Student: The target is a PEP-utilising enzyme mobile domain-containing protein from unclassified Cyanobacteriota: MEGSILVMTQLGSTDGVEGPFILVVPYTDAGWAPLLARAKGLIAEVGGRLSHGAIIAREYGIPAVMDVTQATQRLHTGQWVRLDGQTGRVEVLDPPAP

The starting binder is a nanobody: QVQLVETGGGLVQAGGSLRLSCAASGRTSSIASMAWFRQAPGTEREFVALITYDGDTNYADSVKGRFVISRDNDKNMAYLQMNSLKSEDTAIYYCGATRIFSSEYLISPSEYAYWGQGTQVTVSS

Structure prediction before any mutation:
């Protein structure tokens, strides 16, 4: 699955967030649930495939990649990525051609 | 686009040391891990060592304890310190960079999008 990422290091205003996005966060908990309901994918710095974030992503039917060390420092809002929840991989791509 | 340039190869006697350097330029923010692979004549390109962005390392069994990989993220450099060199270490050494972020080590050449031109290391007896 491919898409544009939104990096958030803490819960805050989502003003100006438009369209579907892949969420990149340090961790997830119940407070993130409303934003996760809007996301088309999840990338988190901490957690395994049985973590709270992975379970929530499965319930929302979105792919998730957990345990991506320093994801919020290395990935930047607006980057285009390919997310593979089964292999646990995030690949940074060139933006799609118009 | 990322360009990689290896330096530091050469001729060295068995038991000696060399330090390889790999400089990355271009869109370096897409680099997740950097690695060294090597290829001797008549063989496939084989994994030597990798280092993740956060400094975690993994080594092929054949070089473990003799080679040390390091990186400087601010300079987009990776280094391979090769100690106690043996004749079987003779190969062209390639620096590779992957754009795949994963919790697993990426030891296959097919997982690396960017490659340098290689630097020859020759270990004489």
């Amino acid at each position: 699955m491919e898409g544009s990422i939104l990096v958030m290091t803490q819960l805050g205003s989502t003003d100006g967030v438009e369209g579907p996005f892949i969420l990149v966060v340090p961790y997830t908990d119940a407070g993130w649930a409303p934003l996760l309901a809007r996301a088309k994918g999840l990338i988190a710095e901490v957690g395994g495939r049985l973590s709270h974030g992975a379970i929530i992503a499965r319930e929302y039917g979105i792919p998730a990649v957990m345990d991506v060390t320093q994801a919020t420092q290395r990935l930047h809002t607006g980057q285009w990525v390919r997310l593979d929840g089964q292999t646990g991989r995030v690949e940074v791509l060139d933006p799609p051609a118009p | 686009q990322v360009q990689l340039v290896e330096t530091g190869g050469g001729l060295v006697q068995a038991g000696g040391s060399l330090r390889l350097s790999c400089a990355a330029s271009g869109r370096t923010s897409s680099i997740a891990s950097m690695a060294w692979f090597r290829q001797a004549p008549g063989t496939e390109r084989e994994f030597v060592a990798l280092i993740t962005y956060d400094g975690d390392t993994n080594y092929a069994d054949s070089v473990k304890g003799r080679f040390v990989i390091s990186r400087d993220n601010d300079k987009n450099m990776a280094y391979l310190q090769m100690n106690s060199l043996k004749s079987e270490d003779t190969a062209i050494y390639y620096c590779g960079a992957t754009r795949i972020f994963s919790s697993e080590y990426l030891i296959s050449p097919s997982e690396y999008a960017y490659w340098g031109q290689g630097t020859q290391v020759t270990v004489s007896s």

Where is the site?

Tutor: Numbering each chain sequentially, it covers the target's helical R74, strand residues Q79 and G88 to V92, and loop residues D67 to Q70, L75, H76, T87, D94 and P95. Every structure and binding outcome here is computed, not measured. The starting nanobody, our first incumbent, has no reliable pose.

Student: If we make R99Q in the binder's CDR3, do we lose affinity?

Tutor: No, predicted affinity holds, and the incumbent stays. Q99 hydrogen-bonds to target E91 and pairs backbones with V92, but without an overall gain.

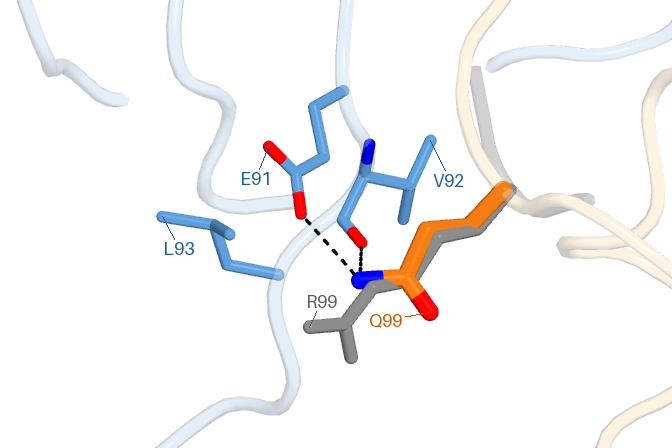
R99Q near target E91, V92 and L93, with the old side chain gray, the new orange and target residues blue. In every panel, a dashed line is a polar contact in that particular model; the text follows the consensus of the predictions, so the two can differ.

Student: S29R in CDR1: keep or toss?

Tutor: Either; modelled binding is about the same, so S29 stays. Neither version docks convincingly, leaving no contacts to compare.

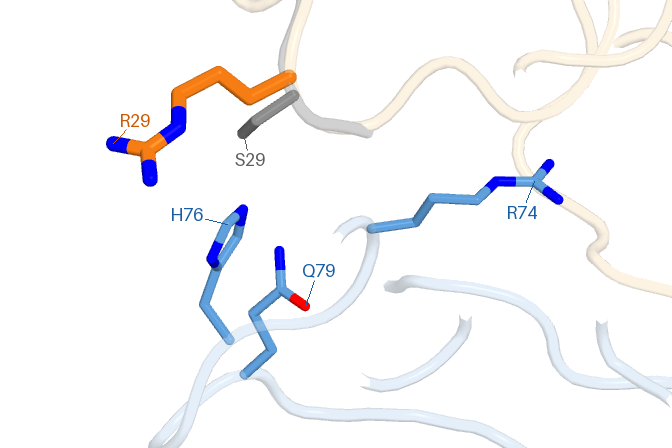
S29R near target R74, H76 and Q79.

Student: Is R99L with I100T, in CDR3, a gain or a loss?

Tutor: Seemingly neither; a predicted wash, and we leave both behind. The placement remains uncertain.

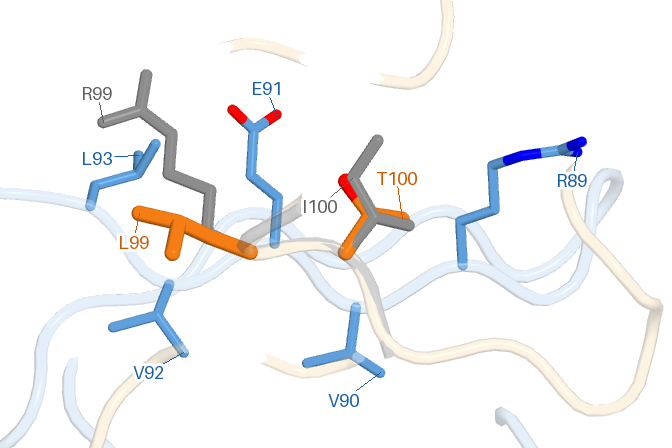
R99L and I100T near target R89 to L93.

Student: How does S103G with E111Q, also in CDR3, stack up against the incumbent?

Tutor: Behind it, in the prediction. Glycine adds flexibility and glutamine removes a charge, but without a dependable pose, neither can be blamed.

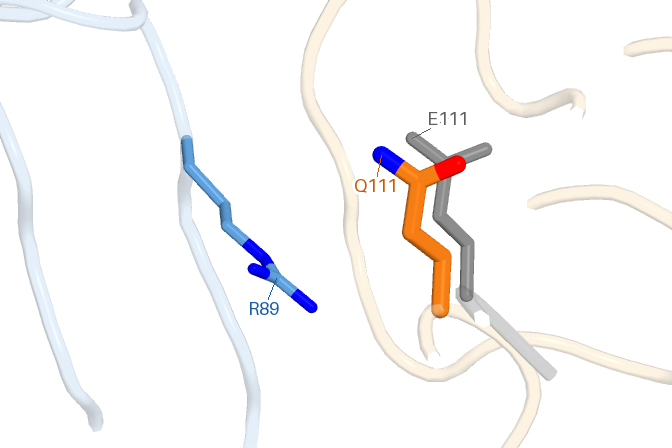
E111Q near target R89.

Student: What happens to binding with S102T in CDR3?

Tutor: It is predicted to go up, making this candidate the incumbent. A pose emerges, with T102 hydrogen-bonding to the backbone of target G88 and resting against R89. Threonine's branched side chain may favor an extended backbone suited to lying beside a strand.

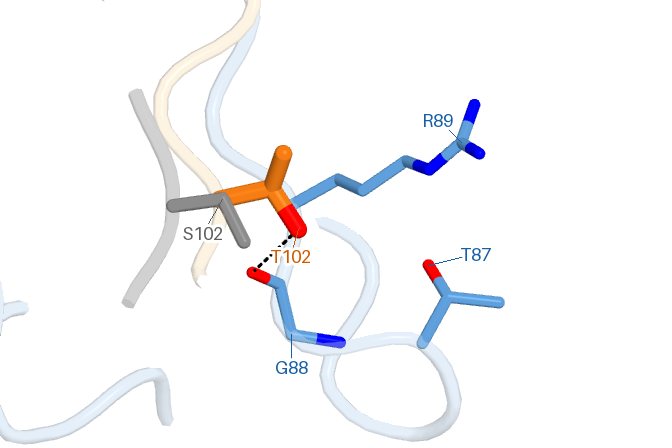
S102T near target T87, G88 and R89.

Student: If we add R99Q and S103K, do we lose affinity?

Tutor: No, we gain a lot of predicted affinity, and both carry forward. Q99 trades arginine's salt bridge with target E91 for a hydrogen bond, keeping the backbone pairing with V92. Where S103 only grazed G88, the longer K103 lies against D67 and hydrogen-bonds to T69. Binder R27 also gains a salt bridge to D94, and Y53 shifts its hydrogen bonds from Q70 to T69 and R74. R99Q alone was neutral earlier, but in another background, so the credit stays shared.

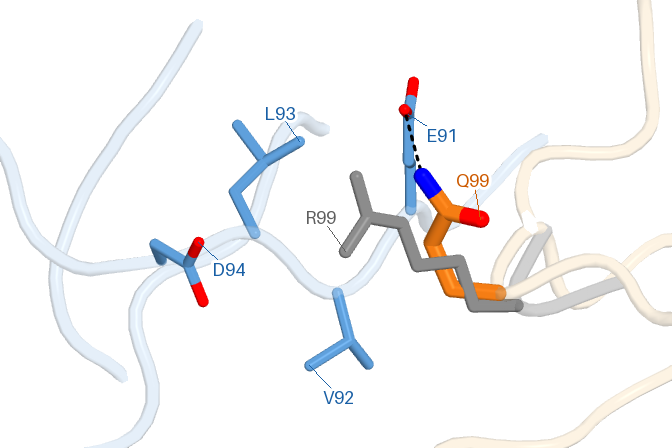
R99Q near target E91 to D94.

Student: Y53S in CDR2 with L106G in CDR3: keep or toss?

Tutor: Toss; predicted binding worsens sharply, and no clear pose survives. Y53 covered target T69 and R74, which little serine could hardly do. L106 only brushed R89, though its loss may matter too.

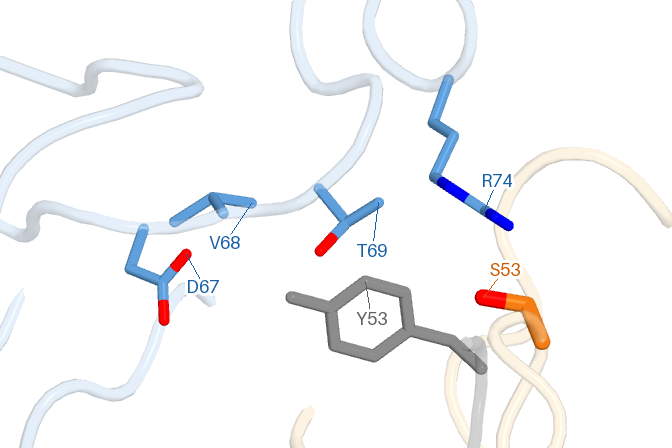
Y53S overlaid near target D67, V68, T69 and R74.

Student: Is I100Y a gain or a loss?

Tutor: A large predicted loss, with the placement now uncertain. I100 rested against target R89 and E91, neighbors on one face of the strand. A bulky ring presumably fits there less well than compact isoleucine.

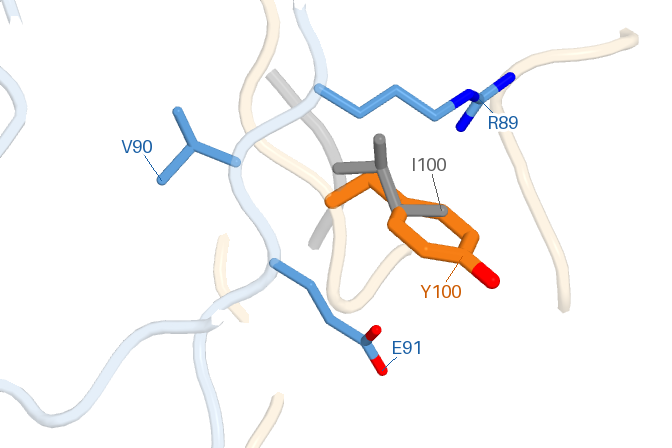
I100Y near target R89, V90 and E91.

Student: How does E104Y with L106Q, in CDR3, compare with the incumbent?

Tutor: It falls behind in modelled binding. E104's salt bridge to target R89 gives way to a tyrosine skimming T87, Q106 makes no lasting contact, and K103 loses its hydrogen bond to T69. The missing charge pair is a plausible cause, though not isolated.

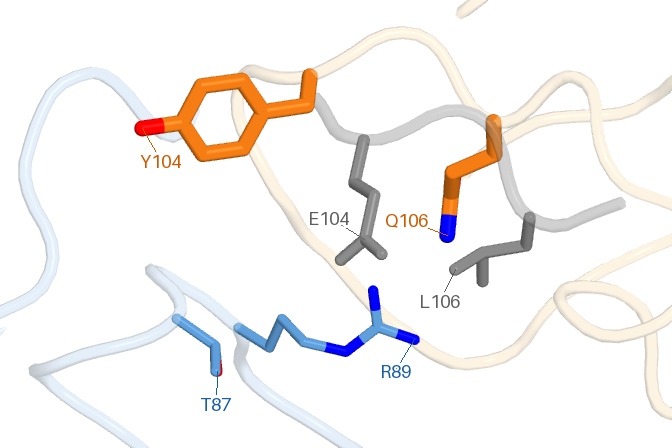
E104Y and L106Q near target T87 and R89.

Student: What happens to binding with E104H and L106T?

Tutor: It is expected to drop steeply, and the docking becomes unreliable. Histidine cannot supply the negative charge that paired with target R89, but again the leucine changes too.

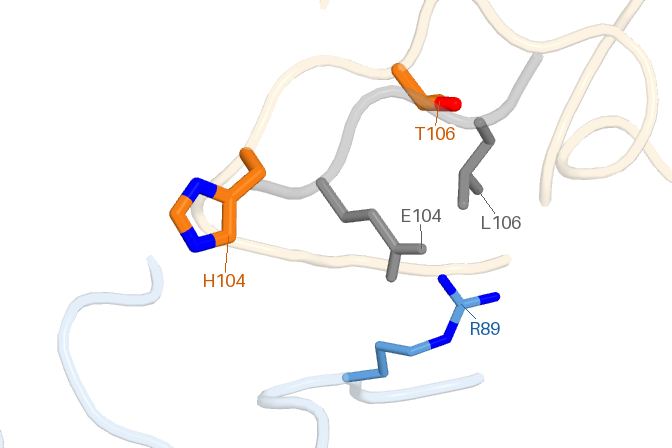
E104H and L106T near target R89.

Student: If we make F101Y and T102Q, do we lose affinity?

Tutor: Yes, predicted affinity falls greatly, and the pose changes. F101 nestled among target R74, L75, V90 and V92. Y101 pairs backbones with V90 and V92, but its ring lies on E91. Position 102 moves from R89 to V92. The pair apparently disturbs how CDR3 sits along the strand.

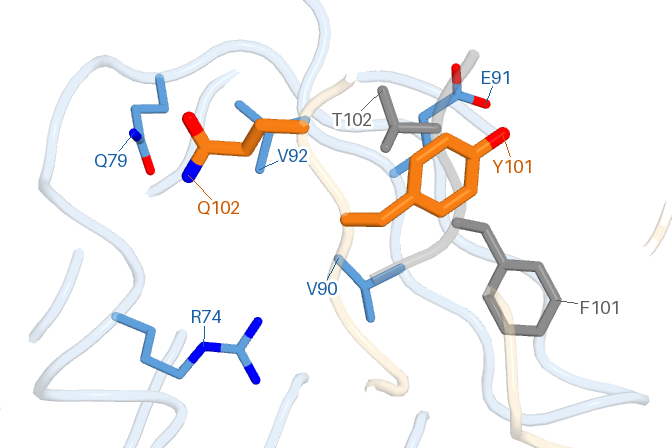
F101Y and T102Q overlaid near target R74, Q79, V90, E91 and V92.

Student: R27E in CDR1 with F101A: keep or toss?

Tutor: Toss; computed binding is far worse, with no trustworthy pose. Alanine cannot fill F101's largely hydrophobic niche, and E27 puts an acid where arginine paired with target D94. Either could hurt.

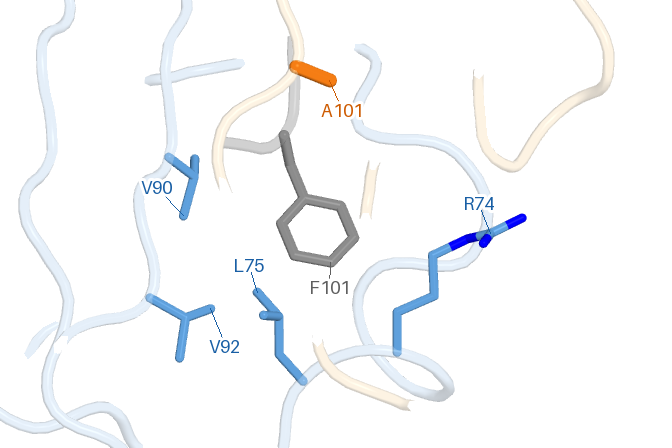
F101A overlaid near target R74, L75, V90 and V92.

Student: Is reverting with Q99R and T102S a gain or a loss?

Tutor: A loss, by prediction. R99 regains its salt bridge with target E91, but S102 only skims the R89 that threonine leaned on. The links from binder R27 to D94 and K103 to T69 also disappear. Since K103 is still present, it does not seem sufficient for the incumbent's advantage.

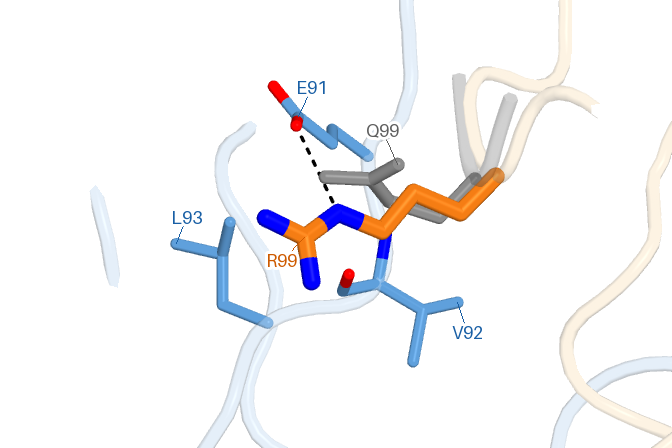
Q99R near target E91, V92 and L93.

Student: How does D54E in CDR2 with T98S in CDR3 stack up?

Tutor: Ahead in predicted binding, so it becomes the incumbent. D54 merely rested on target T69; the longer E54 also hydrogen-bonds to it. Position 98 has no stable contact either way. CDR1 gains hydrogen bonds, from S29 to H76 and from S30 to Q79 and R74's backbone, while R27 loses D94 and Y53 loses its hydrogen bonds to T69 and R74. Glutamate's reach may help, but an indirect effect of S98 remains possible.

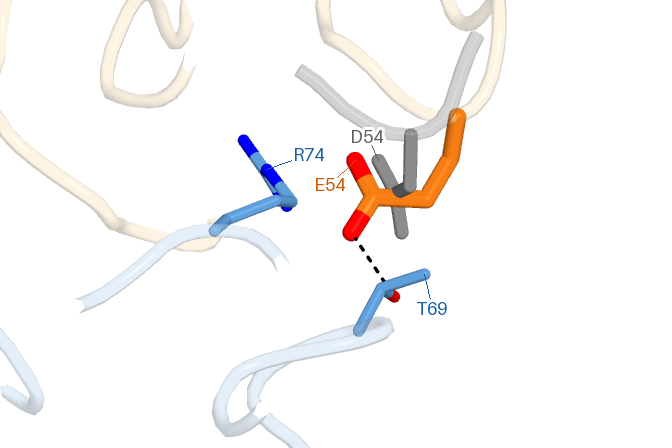
D54E near target T69 and R74.

Student: What happens to binding with F101Y alone?

Tutor: It is predicted to fall sharply. The ring leaves target V68, R74, L75, V90 and V92 for E91, the pose shifts, and those hydrogen bonds from S29 and S30 vanish. Only a hydroxyl is added, suggesting that the niche has no room or polar partner for it.

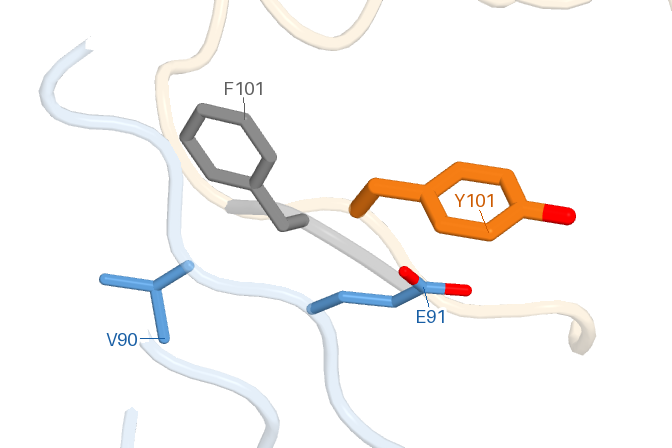
F101Y overlaid near target V90 and E91.

Student: If we make L106E, do we lose affinity?

Tutor: Yes, predicted affinity plunges, and no convincing pose remains. L106's glancing contact with target R89 doesn't explain this. Every candidate replacing this leucine fares worse, so perhaps it supports the shape of CDR3.

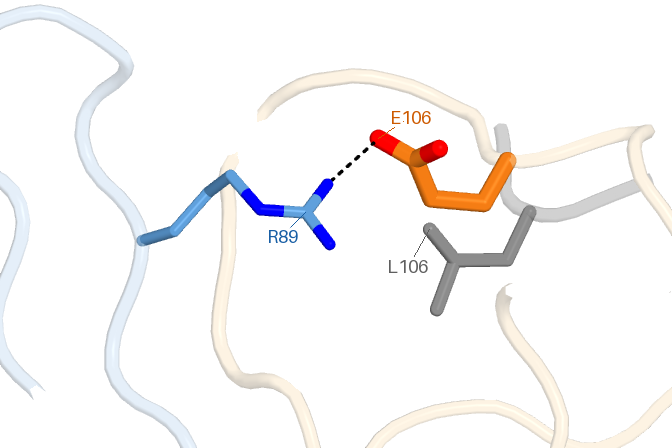
L106E near target R89.

Student: Which design is best overall?

Tutor: The one carrying D54E, T98S, R99Q, S102T and S103K, predicted to bind far better than the start, with a confidently modelled interface: QVQLVETGGGLVQAGGSLRLSCAASGRTSSIASMAWFRQAPGTEREFVALITYEGDTNYADSVKGRFVISRDNDKNMAYLQMNSLKSEDTAIYYCGASQIFTKEYLISPSEYAYWGQGTQVTVSS

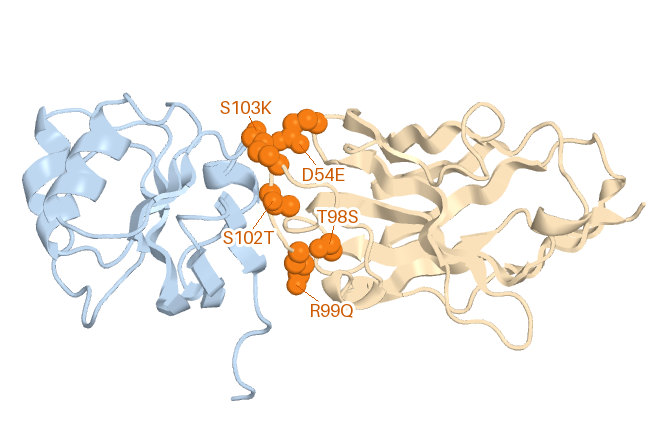
The final complex, with the target pale blue, the binder pale orange and side chains differing from the start as orange spheres.

Student: So what does this target want from a binder?

Tutor: The predictions favor a CDR3 running along the target's strand, with binder Q99 and F101 pairing backbones with V92 and V90. The best-supported side chains are phenylalanine at 101, in the niche of V68, R74, L75, V90 and V92, and compact, hydrophobic isoleucine at 100, against R89 and E91. Threonine is preferred to serine at 102, although its contacts do not persist in the final model.

Around that core, the favored design has acidic E104 and E111 pairing with target R89, long K103 reaching D67, aromatic Y53 over T69, Q70 and R74, and E54 hydrogen-bonding to T69. Small, polar S29 and S30 meet H76, R74 and Q79. These rest on contacts or combined substitutions, so they are less certain.

The predictions argue against tyrosine at 100 or 101 and glutamate in place of L106, however peripheral that leucine looks. More tentatively, avoid shrinking Y53 or F101, or removing the charge at 104.